Engineer: How does a binder grip a surface where exposed hydrophobic side chains lie among lysines and arginines? That is the problem at this site on a DUF3990 domain-containing protein from Bacteroidota.

The target is: MTITLEGFHGTDNALVDSILSNGLRPSLGDKEWLGDGGYFFVQGINLEPEKQAEQWAVISAWDNRAKKNKYLSYAVLRGVIEVKEENFLDLTTADGIEILNYIQEKCISKLAEIGQKLQYIDGYLINFARGEKLFDIEVSKGNFYIKIRKEDRVFKLSRRTPNCTICSVYNPQKNIVNIEITKNGRI

The starting 87-residue minibinder is: MDFSKMSREELEKYARLGLEVLKKEYPESYEHFYGGFDDETVVSVIADDLEDYDDEDAWAGFNDEADQQYLEHVEFLVEIVEDIINQ

A model of the two together, with the target as the first chain:
Amino acid sequence: MTITLEGFHGTDNALVDSILSNGLRPSLGDKEWLGDGGYFFVQGINLEPEKQAEQWAVISAWDNRAKKNKYLSYAVLRGVIEVKEENFLDLTTADGIEILNYIQEKCISKLAEIGQKLQYIDGYLINFARGEKLFDIEVSKGNFYIKIRKEDRVFKLSRRTPNCTICSVYNPQKNIVNIEITKNGRI
Amino acid sequence: MDFSKMSREELEKYARLGLEVLKKEYPESYEHFYGGFDDETVVSVIADDLEDYDDEDAWAGFNDEADQQYLEHVEFLVEIVEDIINQ
Repeated sequence: MTITLEGFHGTDNALVDSILSNGLRPSLGDKEWLGDGGYFFVQGINLEPEKQAEQWAVISAWDNRAKKNKYLSYAVLRGVIEVKEENFLDLTTADGIEILNYIQEKCISKLAEIGQKLQYIDGYLINFARGEKLFDIEVSKGNFYIKIRKEDRVFKLSRRTPNCTICSVYNPQKNIVNIEITKNGRI
Repeated sequence: MDFSKMSREELEKYARLGLEVLKKEYPESYEHFYGGFDDETVVSVIADDLEDYDDEDAWAGFNDEADQQYLEHVEFLVEIVEDIINQ
């Protein structure tokens, strides 16, 4: 059975032509919410994922070393994501969490080495499972509190309840069956 | 410089001076972090950040990229304020 998701990706407008021609390139890092993948805001606990993607494009433009924005023109892309149910890790469900718990048990010794360095381990666990080929995970989905707004960051807010639903696509060429620009703007 | 030993009045004085330098000399940083907030809110935030800068407990859990970016900004604010004080 095929799962279909509509997702929104906010980025530098200058990258749009490359993304449309060559595909979306993954974000990398164990600190990423769902690991090494192409990230989209999707419908879930927030009813306006396109708006969240736009806000993300704006706040992510900042280059802290240069003390200026890397870009002033942004774009929001709409992606249609398709994945077989067996390759879809849905952390918004009890079954998905049970799989994540299993992954955690399989890497318990490695967690002893790095767990103190990561506030959250969700991304690390997914990267581990994919790297060790424990599961053939092609798309994952989860609910997170992401510091999308200035006040989230400046007021140093911590919230245990999520503000968005996102997905990560680990092979964009396979699982993103349509991608198009829906909005652009200036910062 | 030990901001944790300053009175609130002193902290807010330096926060105001730092904010004025940020607006004038680093307007993109000002807009990115504080744009849209009124000045008294920003002064209070900067004063808190100056006071907490060397307190590891105040920054516990600041591990993700957004948190690190903000902490680096606070380090920059400390540099600005220290230059003001040492002038």

Analyst: All structures and outcomes here are computed predictions, not measurements. Initially, binder F33, Y34, F37 and V45 cover target W62, V154 and F155, while binder D49 and D67 pair with target K156 and K147.

Engineer: Should the binder edits D55->N + A66->G go into affinity maturation?

Analyst: They're optional; predicted binding seems unaffected. Loop position 55 has no stable target contact either way. Glycine in helix 4 gives up alanine's packing against target K147 and R153, perhaps offset by a new salt bridge from binder D64 to that arginine. The start remains the running best.

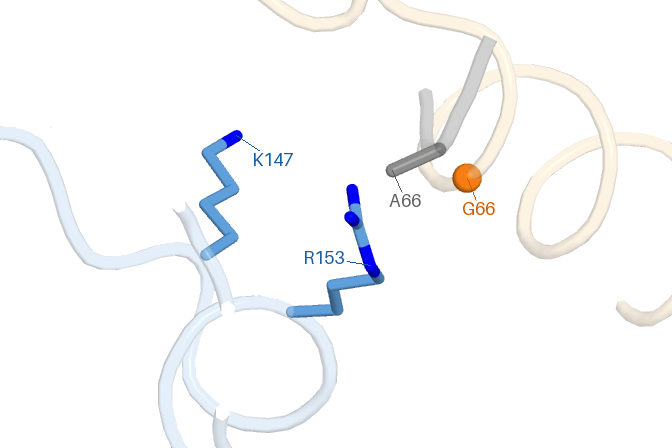
A66->G near target K147 and R153, with the old side chain gray, the new orange and target residues blue. Only one of the repeated predictions is pictured each time, with dashes for its possible hydrogen bonds; the text follows the consensus of the predictions, so the two can differ.

Engineer: Is binding gained or reduced with E31->Q + F33->Y + F37->V?

Analyst: Greatly reduced, by prediction. Tyrosine adds hydrogen bonds to target W62 and N64, but position 31 loses its backbone bond to target K150. The short valine also cannot reproduce phenylalanine's packing against target K150, E151 and F155, a plausible cost.

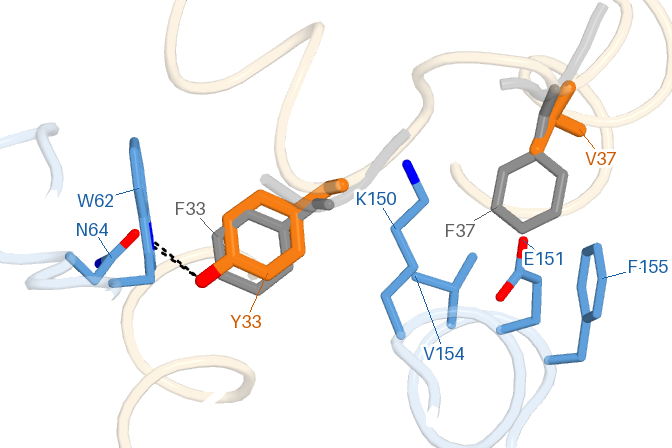
F33->Y + F37->V with target W62, N64, K150, E151, V154 and F155.

Engineer: Imagine a mutant differing from the running best only by V45->R + A66->G + Y70->L. How would its affinity compare?

Analyst: Lower affinity is expected. Arginine in helix 3 keeps valine's packing and bonds to the target's V154 backbone, but brings positive charge near target K156, which leucine now touches too. Repulsion may contribute, alongside the packing lost with glycine.

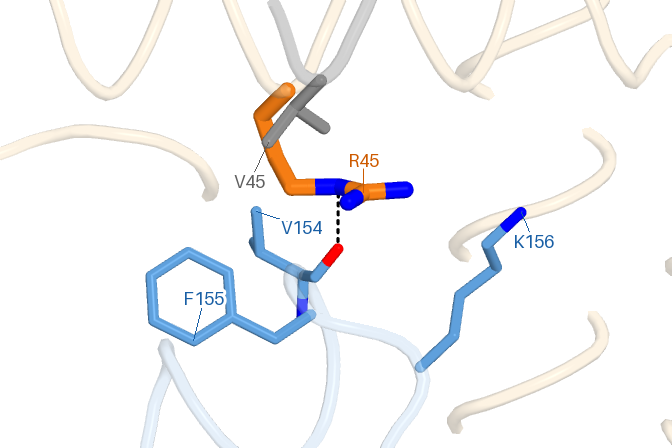
V45->R with target V154, F155 and K156.

Engineer: Suppose someone swaps in E28->Q + Y34->A. Is that an upgrade?

Analyst: No, a predicted downgrade. In helix 2, glutamine retains its packing and adds a hydrogen bond to the target's N69 backbone. Alanine, however, removes the ring lying against target V154, probably leaving that hydrophobic side chain less buried.

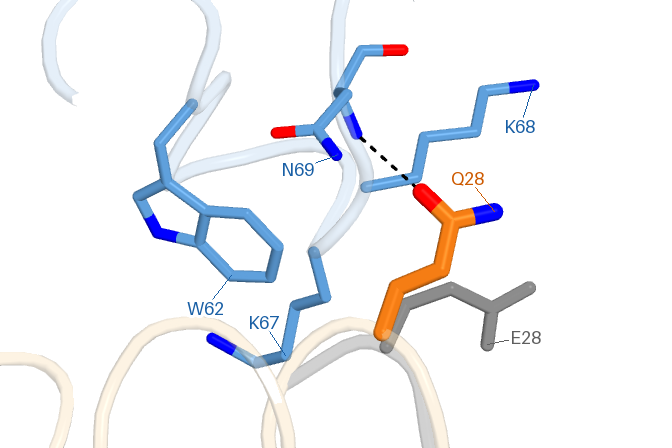
E28->Q with target W62, K67, K68 and N69.

Engineer: Say we build in A66->L + E72->S. Gain, loss or no real change?

Analyst: No real change in modelled binding. Both helix 4 edits trade partners: leucine leaves target R153 and reaches hydrophobic W56 and I59, while position 72 shifts its hydrogen bond from target N64 to K67. The start is still the running best.

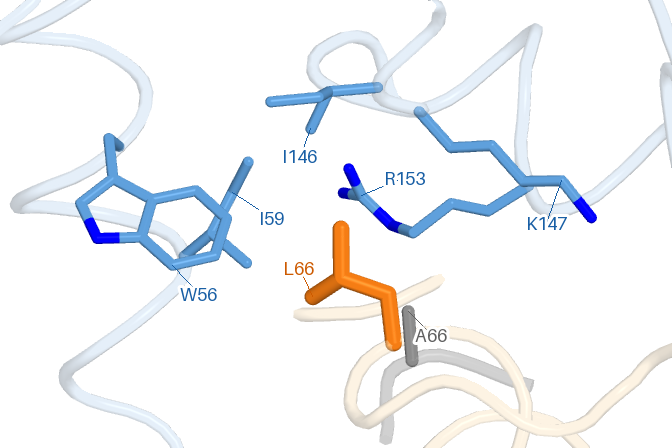
A66->L with target W56, I59, I146, K147 and R153.

Engineer: Should H32->R + A66->G go into affinity maturation?

Analyst: Yes; the pair seems to boost predicted binding and becomes the running best. Arginine in helix 2 keeps histidine's contact with target W62, though not I59. Glycine trades packing for a backbone hydrogen bond to target R153, and binder F62 settles against target K147 and R153. Earlier mutants with this glycine show no gain, so context may matter.

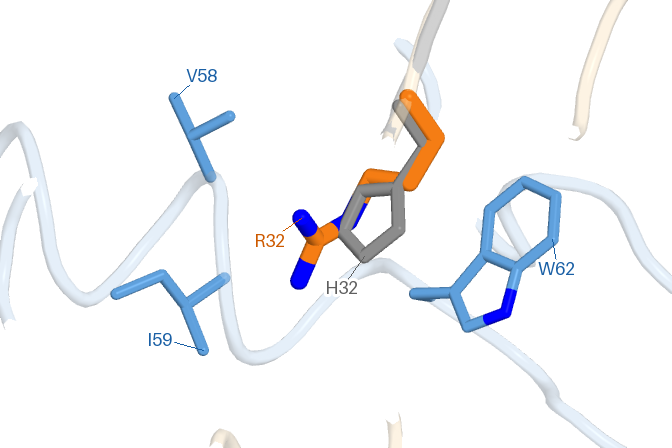
H32->R with target V58, I59 and W62.

Engineer: Is binding gained or reduced with A60->E + D67->N + F76->D?

Analyst: Gained, in the prediction, and all three carry forward. Previously unengaged, loop position 60 now hydrogen-bonds to target Y120 and, through its backbone, K147. Asparagine exchanges salt bridges with target K147 and R153 for packing and a bond to the K147 backbone. Aspartate replaces ring packing against target K67 with a salt bridge, and bonds to target N64. Any of these polar matches could contribute.

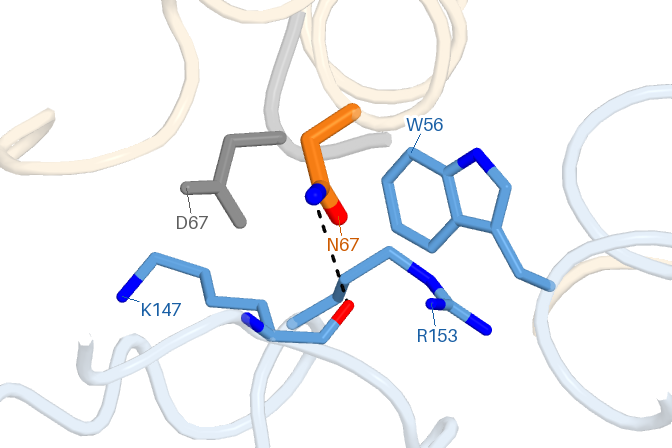
D67->N with target W56, K147 and R153.

Engineer: Imagine the running best with only R32->M + F33->Y + E60->A changed. How would affinity compare?

Analyst: Computed affinity is much lower. Methionine still touches target W62 but lacks the bond that arginine now makes to the target's I59 backbone. Alanine drops the loop's bonds to target Y120 and K147. Tyrosine's added bonds to target W62 and N64 apparently don't compensate.

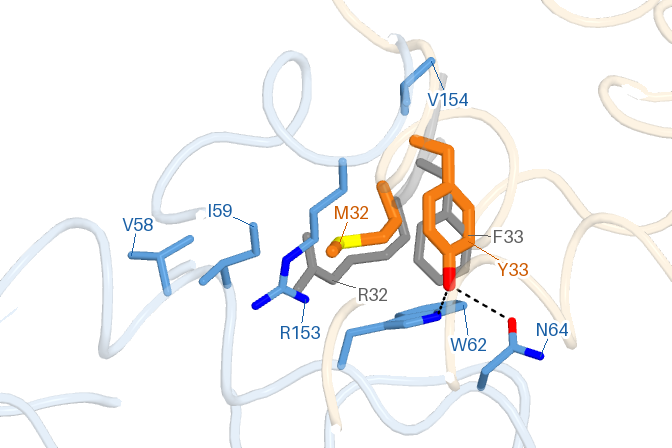
R32->M + F33->Y with target I59, W62, N64, R153 and V154.

Engineer: Would swapping in E60->W + F62->Y + Q69->G be an upgrade?

Analyst: No, a large predicted downgrade. Tryptophan holds target Y120 but loses the backbone bond to target K147. Glycine gives up glutamine's packing against target W62 and its bond to target N64, and may loosen helix 4. Tyrosine preserves the ring's contacts and adds a bond to the target's R153 backbone, making it the least likely culprit.

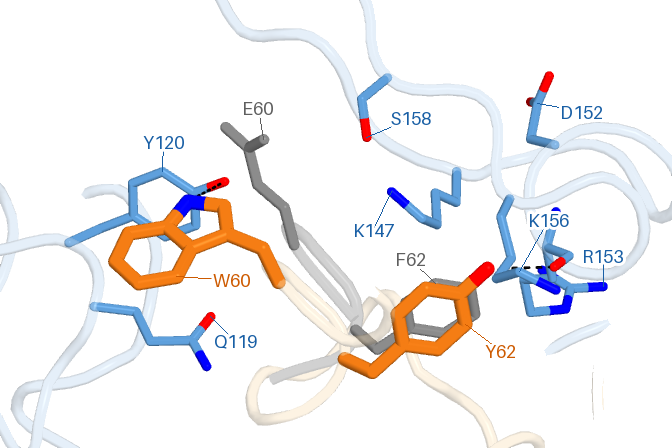
E60->W + F62->Y with target Q119, Y120, K147, R153 and K156.

Engineer: Say we introduce E31->Y + R32->I. Gain, loss or neither?

Analyst: Neither, by prediction, so the running best stands. Isoleucine loses arginine's bond to target I59 but stays against W62 and removes a positive charge near target R153. The backbone bond to target K150 passes from binder position 31 to 32, suggesting an even trade.

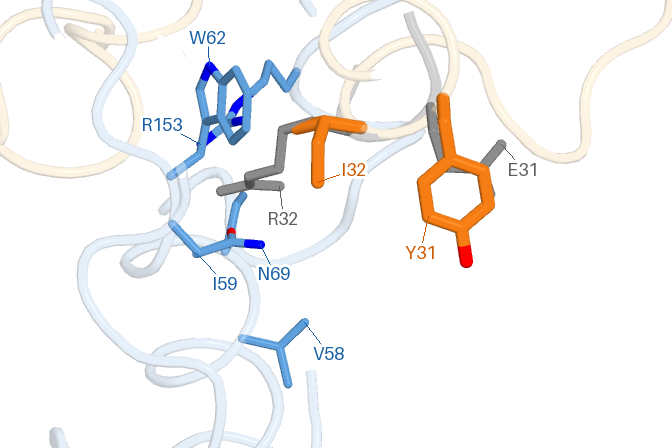
E31->Y + R32->I with target I59, W62, N69 and R153.

Engineer: Do R32->L + D48->P + E60->I belong in affinity maturation?

Analyst: No; they seem to undermine predicted binding severely. The mutant cannot be placed reliably, so its contacts are unknown. Proline could disrupt helix 3, while the other edits remove side chains that hydrogen-bond to target I59 and Y120.

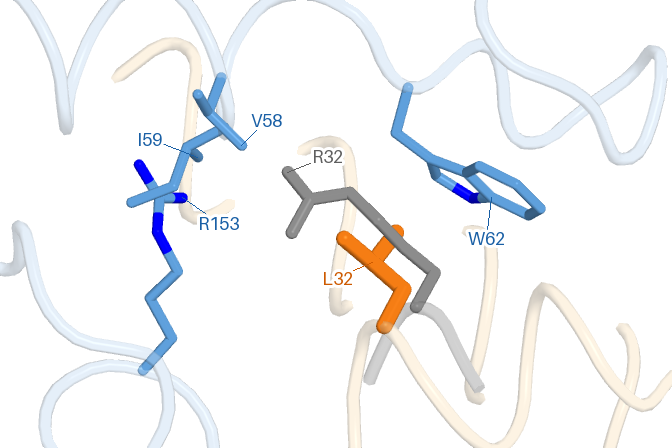
R32->L with target V58, I59, W62 and R153.

Engineer: Is binding gained or reduced with R32->E + F33->Y + F62->E?

Analyst: Sharply reduced in the model. Position 32 loses its bond to target I59, and tyrosine again bonds to target W62 and N64. Glutamate 62 forfeits the ring's packing against target K147, R153 and K156. Their long carbon stems may need covering more than their charges need another partner.

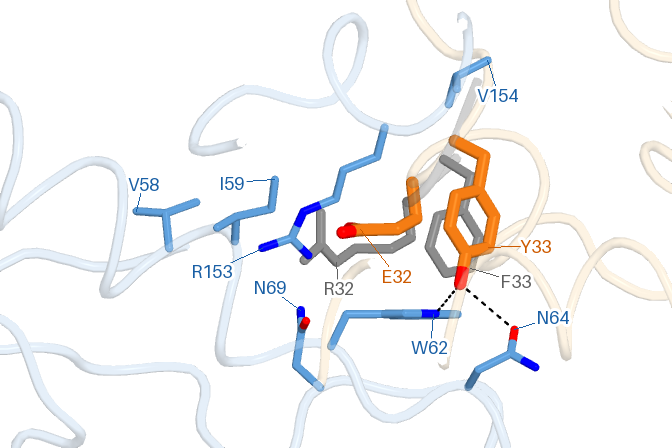
R32->E + F33->Y with target I59, W62, N64, R153 and V154.

Engineer: Imagine changing only E28->S + G61->N + F62->L. How would affinity compare with the running best?

Analyst: It is predicted to be far lower. Serine still touches target W62, but asparagine loses glycine's backbone bond to target Q119. Leucine keeps only target K156 among the ring's partners, suggesting that hydrophobicity alone is insufficient there.

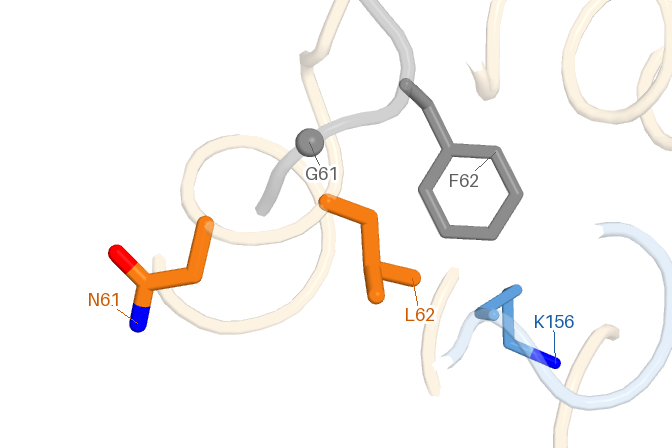
G61->N + F62->L with target K156, the old binder overlaid on the new pose.

Engineer: Suppose someone swaps in D48->W + E72->Q. An upgrade?

Analyst: No, a steep predicted downgrade, which the local contacts don't explain. Aspartate in helix 3 only grazes target K156, tryptophan finds no lasting partner, and position 72 stays against target N64. Elsewhere, binder E60 and D76 lose hydrogen bonds to target Y120 and N64, so the effect may be indirect.

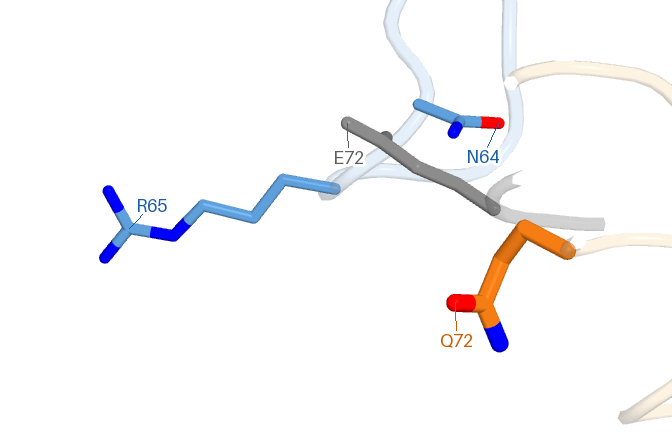
E72->Q with target N64 and R65.

Engineer: Say we engineer in F33->E + F62->Y + G66->E. Gain, loss or no real change?

Analyst: A predicted gain, making this the running best. Position 33 trades packing against target W62 for a salt bridge with target R153. Tyrosine keeps the ring's packing and bonds to that arginine's backbone, while glutamate 66 rests against target W56 and S60, where glycine offers little. Better pairing around the arginine may help, but no edit is isolated.

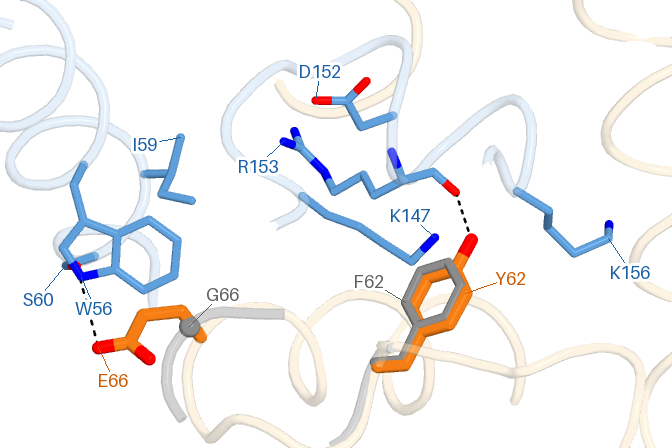
F62->Y + G66->E with target W56, S60, K147, R153 and K156.

Engineer: Should E33->V + D49->K + Y62->V go into affinity maturation?

Analyst: No; predicted binding falls steeply, with no trustworthy placement of the mutant. The edits remove the ring and acids that pair with target R153 and K156, and the new lysine could repel the latter.

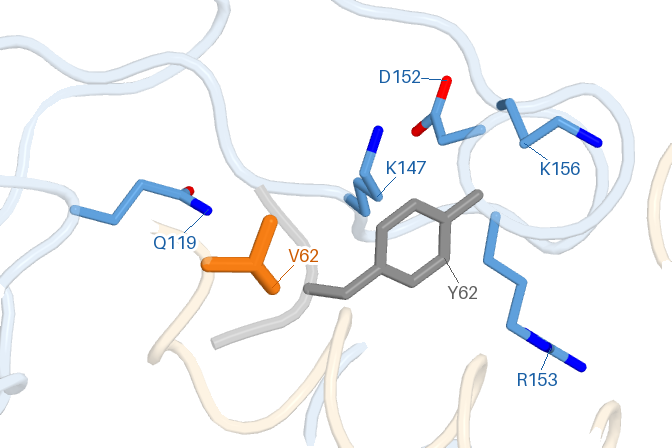
Y62->V with target Q119, K147, R153 and K156, the mutant overlaid on the earlier design's pose.

Engineer: Which design is best overall?

Analyst: The one carrying H32->R + F33->E + A60->E + F62->Y + A66->E + D67->N + F76->D, predicted to bind far better than the start: MDFSKMSREELEKYARLGLEVLKKEYPESYEREYGGFDDETVVSVIADDLEDYDDEDAWEGYNDEENQQYLEHVEDLVEIVEDIINQ

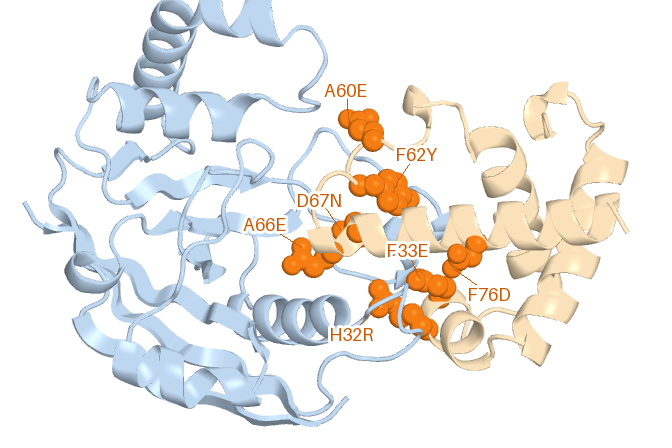
The final complex, target pale blue and binder pale orange, with side chains changed from the start as orange spheres.

Engineer: What does this target want from a binder?

Analyst: The predictions favor hydrophobic cover bordered by well-placed acids, though grouped edits leave individual roles uncertain. Binder Y34, F37, V45 and Y70 cover target V154 and F155. An aromatic ring at binder position 62 spans target K147, R153 and K156. Binder E33 pairs with target R153, binder D49 and D52 with target K156, and binder D76 with target K67. Binder E60, G61 and N67 supply hydrogen bonds to target Y120, Q119 and K147.

The predictions disfavor mutants that shrink the rings at binder positions 34, 37 or 62, replace E60, carry tyrosine at 33, or put proline, tryptophan or positive charge at the helix 3 positions tried. An extra hydrogen bond appears to be poor compensation when aromatic packing is lost.